Researcher: The target is a bacterial coiled-coil domain-containing protein, possibly just one domain of it. Its binding site is largely helical, and our binder is a nanobody, numbered sequentially along its chain.

Target sequence: MSKKDELVHEIKAQIDEWSAEIEILEKQIEKAKPDIKVKQEEQLSLLRNKYYEAKQKLLDVQSSSEEAWDDIKEGIEDSWKSIQSAFSKALLRFK

Starting nanobody: QVQLQESGGGLVQAGDSLRLSCAASGRTDSIKSMGWFRQAPGKEREFVAGITLKGGITHYADFVKGRFTISRDNVKNTVYLQMNSLKPEDTAVYYCAAGKRYLAAYRGDYVDYWGQGTQVTVSS

Modeller: Everything said here about binding comes from computed structures and outcomes, not measurements. In the starting model, the binder's CDR2 loop sets I57 against target Q84, and H59 against target S88 and L92. Its CDR3 loop, through R101, Y102, L103, Y106 and R107, spans acidic E21 and hydrophobic L91 and L92 on the target. Each mutant is built on the best design so far, the template, and compared with it.

Researcher: Could I57→T + R101→K give the binder a tighter hold?

Modeller: No, a much looser hold is predicted. In the template, I57 touches target Q84, while R101 forms a salt bridge with target E21 and lies against I24. Lysine keeps the charge, but the mutant has no reliable pose to explain the loss. The starting design remains the template.

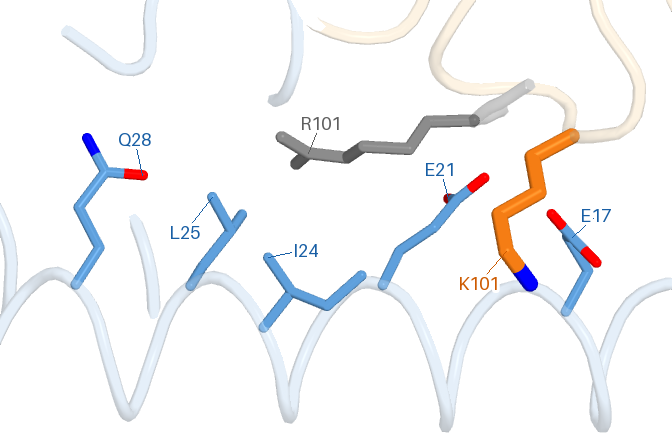
R101→K near target E21 and I24, with the old side chain gray, the new one orange and target residues blue. Only one of the repeated predictions is pictured each time, with dashes for its possible hydrogen bonds; the text follows the consensus of the predictions, so the two can differ.

Researcher: Would Y102→S + R107→D make a stronger or weaker candidate?

Modeller: Weaker, the prediction suggests. Binder Y102 nestles among target Q14, E17, W18, E21, F87 and L91, while R107 touches target L92 and hydrogen-bonds to the F94 backbone. Serine removes a broad ring and aspartate reverses a charge. Either might matter, but the mutant's placement is uncertain. The template stays.

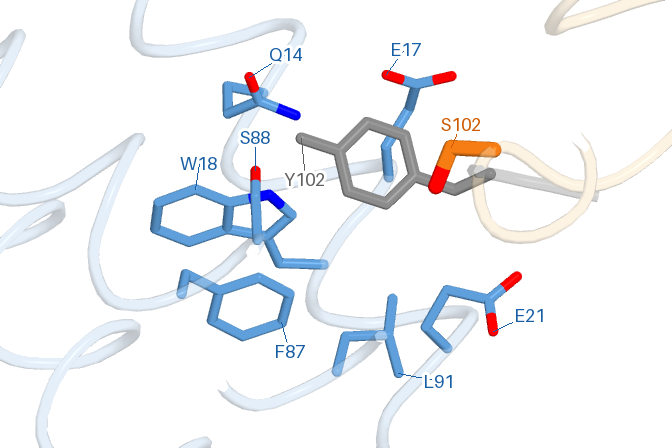
Y102→S, laid onto the template's pose, near target W18, E21 and L91.

Researcher: How does R101→Q + L103→V affect recognition of the target?

Modeller: Predicted recognition suffers badly, so neither is kept. Glutamine gives up the charge facing target E21, and valine is shorter than the leucine that meets target S88, L91 and L92. Without a dependable pose, the contacts cannot show which matters.

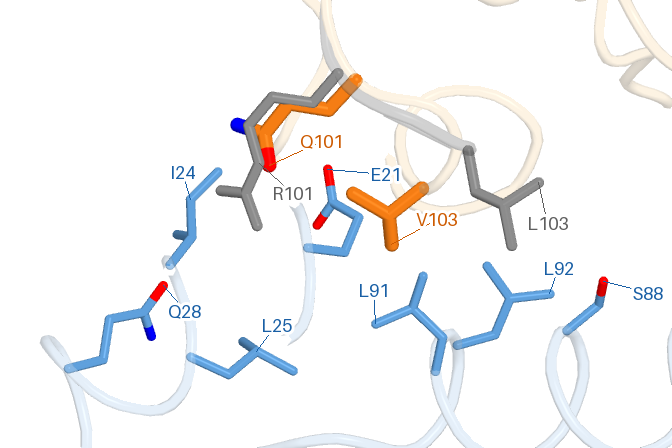
R101→Q + L103→V, laid onto the template's pose, near target E21, L91 and L92.

Researcher: Is I57→Q + Y106→F bad news for binding?

Modeller: No, the prediction is good news, and this becomes the template. Q57 only brushes target Q14, Q84 and S88, where isoleucine rested on Q84. F106 meets target L92 just as tyrosine did. Glutamine may suit its polar neighbours, but the contacts hardly explain the gain, and neither mutation can be credited alone.

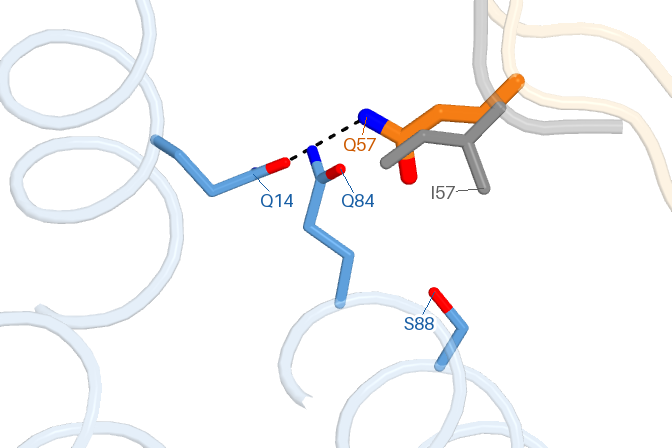
I57→Q near target Q14, Q84 and S88.

Researcher: After Y102→S + L103→I, does binding go down?

Modeller: Yes, predicted binding drops sharply. In this template, Y102 hydrogen-bonds to target Q14, W18 and S88, and serine is probably too short to do likewise. Isoleucine also branches closer to the backbone than L103 does, which could alter the fit against the target leucines. No trustworthy pose emerges, and the template stands.

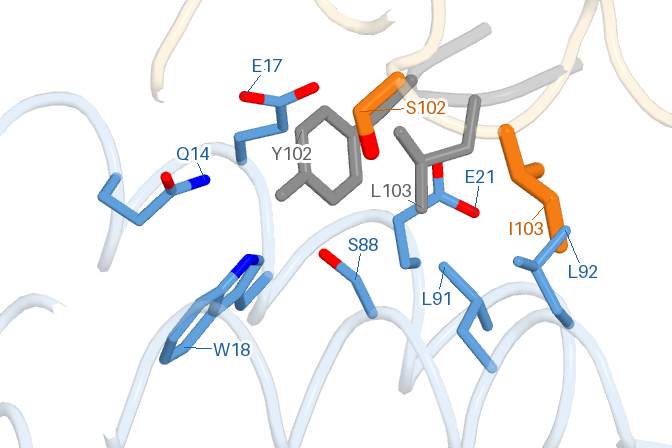
Y102→S + L103→I near target W18, L91 and L92.

Researcher: Does Y102→S + F106→V gain or lose affinity?

Modeller: It loses a great deal of predicted affinity and is dropped. Both mutations trade rings for small side chains, at binder 102 beside target W18 and L91, and at 106 beside target L92. Lost packing is a plausible cause, though the mutant cannot be placed with confidence.

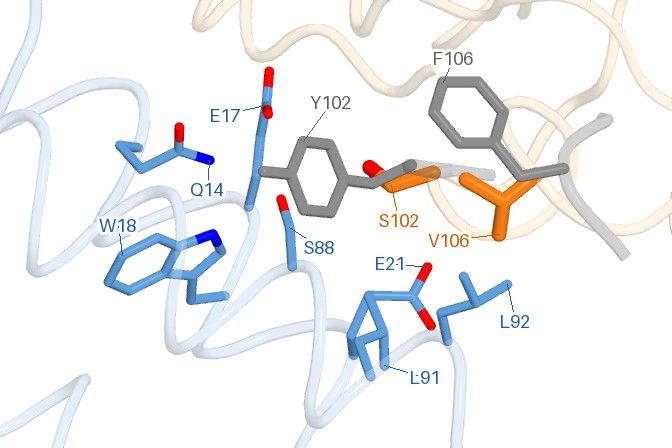
Y102→S + F106→V near target W18, L91 and L92.

Researcher: Could Q57→I + R107→T tighten the hold?

Modeller: No, the computed hold is far looser. Restoring isoleucine replaces a light, polar touch near target Q84, while threonine lacks the reach of R107, which extends to target L92 and the F94 backbone. The new contacts are unresolved, and the template is unchanged.

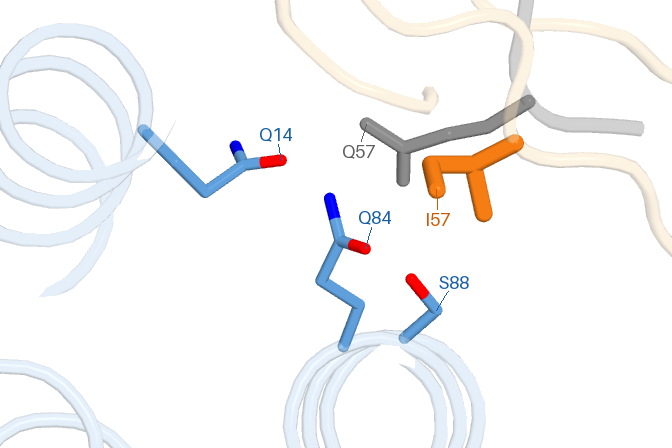
Q57→I near target Q14, Q84 and S88.

Researcher: Is Y102→W + R107→I a stronger or weaker candidate?

Modeller: Much weaker, as modelled, so it is set aside. Tryptophan is aromatic but bulkier than tyrosine and might crowd the space by target W18 and F87. Isoleucine's side chain cannot hydrogen-bond to the target F94 backbone. With no settled pose, both explanations are tentative.

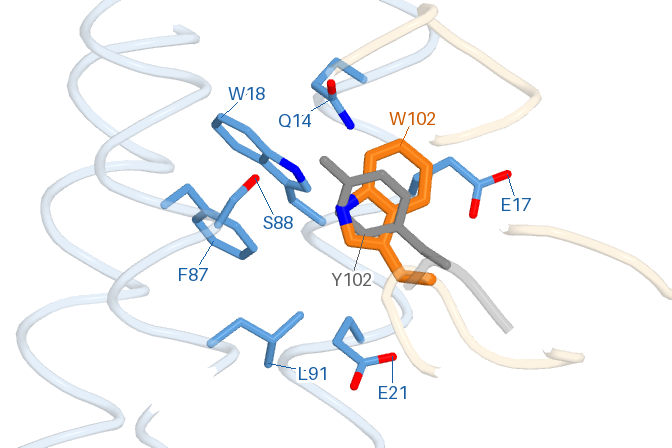
Y102→W near target W18, F87 and L91.

Researcher: What does Y102→F + L103→E do to recognition?

Modeller: It is predicted to suffer greatly. Phenylalanine keeps the ring but loses the hydrogen-bonding hydroxyl. Glutamate puts a charge where binder L103 meets target L91 and L92, which would probably be costly to bury. No clear pose separates these effects, and we keep the template.

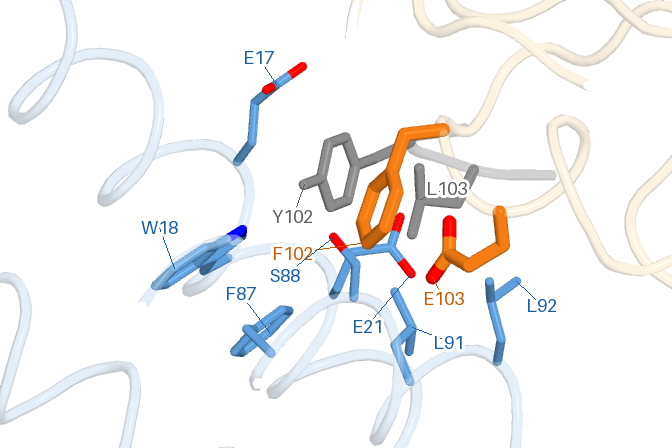
Y102→F + L103→E, laid onto the template's pose, near target W18, L91 and L92.

Researcher: Does Q57→I + R107→F spell bad news for binding?

Modeller: Yes, very bad news in the prediction. Phenylalanine could in principle lie against target L92 as arginine does, but it offers no donor to the F94 backbone, and binder 57 again loses its amide. The mutant finds no convincing position and is discarded.

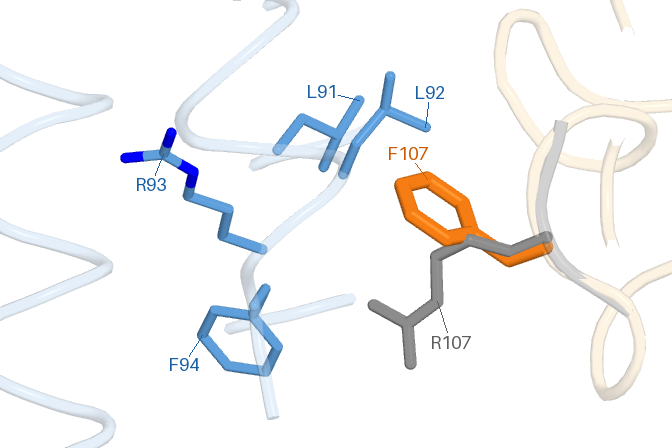
R107→F, laid onto the template's pose, near target L92 and F94.

Researcher: With Y102→L + G108→A, is binding going down?

Modeller: Yes, computed binding goes down, so the template remains. Leucine stays hydrophobic but gives up tyrosine's side-chain hydrogen bonds. Binder G108 has no lasting target contact, though replacing glycine can restrict a loop's shape. The pose is too uncertain to blame either.

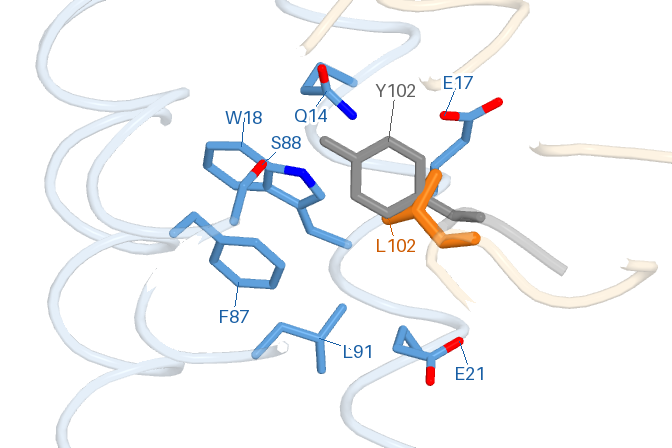
Y102→L near target E17, W18, E21 and L91.

Researcher: Does K54→R + Y102→L gain or lose affinity?

Modeller: It gains predicted affinity and becomes the template. In CDR2, K54 made no steady contact, whereas R54 lies along target A13, Q14 and E17. L102 fits against target E17, E21 and L91 without tyrosine's hydrogen bonds. Binder Q57 settles onto target Q84 and S88 and bonds to the S85 backbone, although L103 and R107 lose touch with target L92. A larger CDR2 footprint may outweigh the CDR3 losses. Evidently, leucine's prospects at 102 depend on its accompanying mutation.

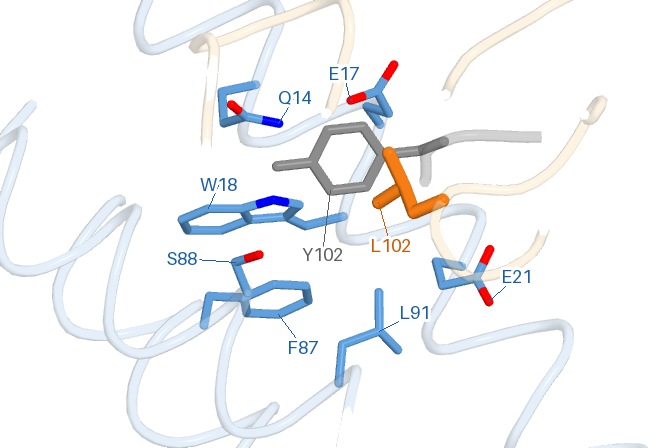
Y102→L near target E17, E21 and L91.

Researcher: Could R101→H + F106→L give a tighter hold?

Modeller: No, the modelled hold is much looser. H101 touches target E21 and I24 without the salt bridge, and L106 merely grazes target S88 and L92, where phenylalanine sat against L92. New hydrogen bonds from the binder's L102 backbone to target E21, and from binder Y110 to target Q28, apparently do not compensate. The template stays.

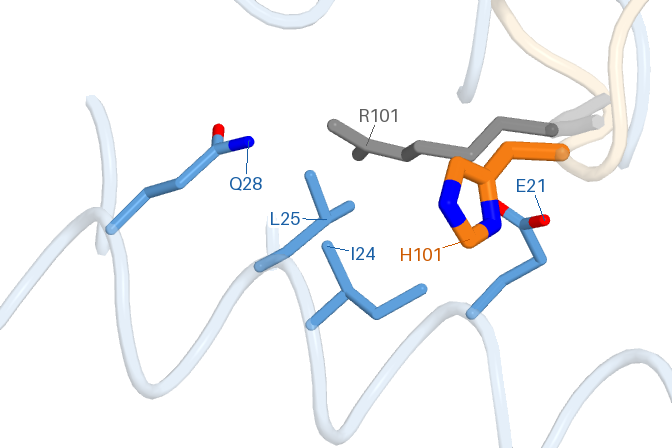
R101→H near target E21 and I24.

Researcher: Would Q57→I + R101→S be a stronger or weaker candidate?

Modeller: Neither; it seems equivalent in the prediction, and the template is retained. I57 just skims target S88, losing glutamine's bond to the S85 backbone. S101 replaces the salt bridge with a hydrogen bond to target E21 and touches I24. The pose shifts: binder K32 leaves target E17, while L103 reaches target F94 and R107 bonds to the K95 backbone. Such gains may balance the losses, so the E21 salt bridge looks replaceable here.

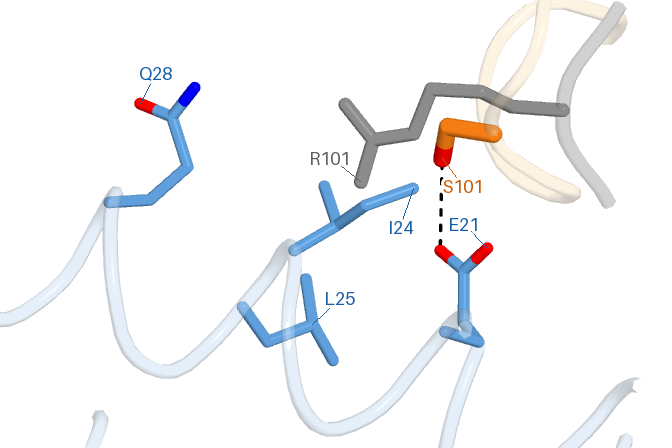
R101→S near target E21 and I24.

Researcher: How do R54→N + R107→V change recognition?

Modeller: Predicted recognition suffers heavily, and neither is carried forward. N54 hydrogen-bonds to target E17 but no longer covers A13 and Q14. V107 loses the bond to the target F94 backbone and finds no steady replacement. Binder L102 also slips off target E17 and E21, although L103 regains L92. Thinner contact at both ends of the site may be responsible.

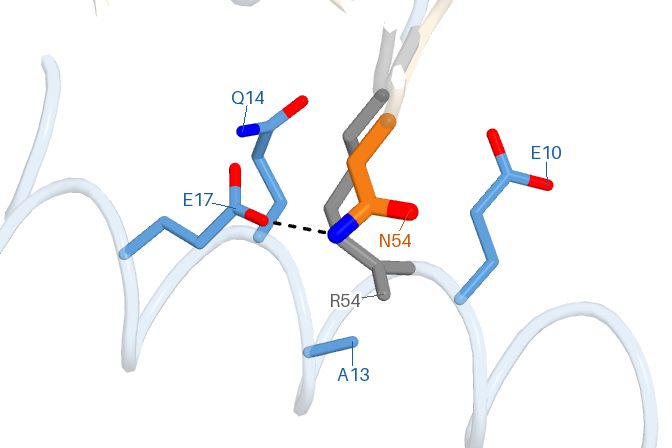
R54→N near target A13, Q14 and E17.

Researcher: Is F106→Y + R107→S bad news for binding?

Modeller: No, it is good news by prediction, and becomes the template. F106 rested on target L92; Y106 meets L91, L92 and K95 and hydrogen-bonds to S88. S107 touches target K95 and gives up the F94 backbone bond, which binder Y110 now supplies. Binder L103 also reaches target F94. Losses include the salt bridge from binder K32 to target E17 and Q57's bond to the target S85 backbone. The small serine may let the tyrosines settle closer, but the mutations are not tested separately.

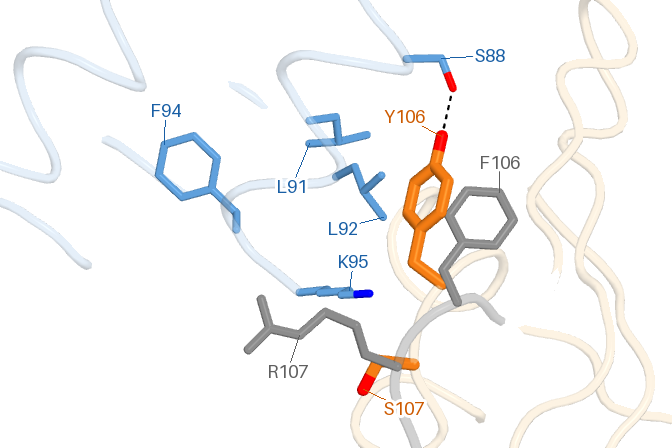
F106→Y + R107→S near target S88, L91, L92, F94 and K95.

Researcher: Which design is best overall?

Modeller: That one, with a confidently modelled interface and far better predicted binding than the start. It carries K54→R + I57→Q + Y102→L + R107→S, with tyrosine restored at 106.

Final nanobody: QVQLQESGGGLVQAGDSLRLSCAASGRTDSIKSMGWFRQAPGKEREFVAGITLRGGQTHYADFVKGRFTISRDNVKNTVYLQMNSLKPEDTAVYYCAAGKRLLAAYSGDYVDYWGQGTQVTVSS

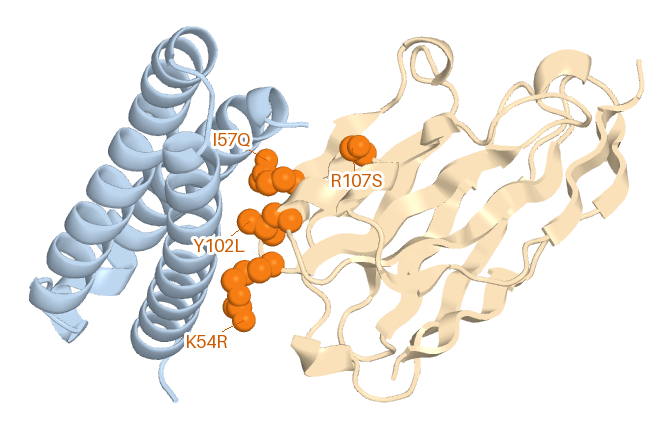
The whole final complex, with the target pale blue, the binder pale orange and side chains differing from the start as orange spheres.

Researcher: What does this target want from a binder?

Modeller: The predictions favor hydrophobic packing bordered by polar contacts. Binder L102 and L103 cover target L91, with L103 extending to F94, while binder H59 meets target L92. An aromatic ring suits binder 106, where tyrosine also bonds to target S88. Small, polar S107 accompanies it, with binder Y110 bonding to the target F94 backbone.

Along the edges, they favor a long arginine at binder 54 over target A13, Q14 and E17, glutamine at 57 by target Q84 and S88, and a partner for target E21 at 101: arginine, or possibly serine in a shifted pose.

They disfavor mutants with serine at binder 102, replacements for L103, non-aromatic residues at 106, or aspartate, threonine or hydrophobic residues at 107. Every mutation comes paired with another, so these preferences describe combinations and may change with the surrounding sequence.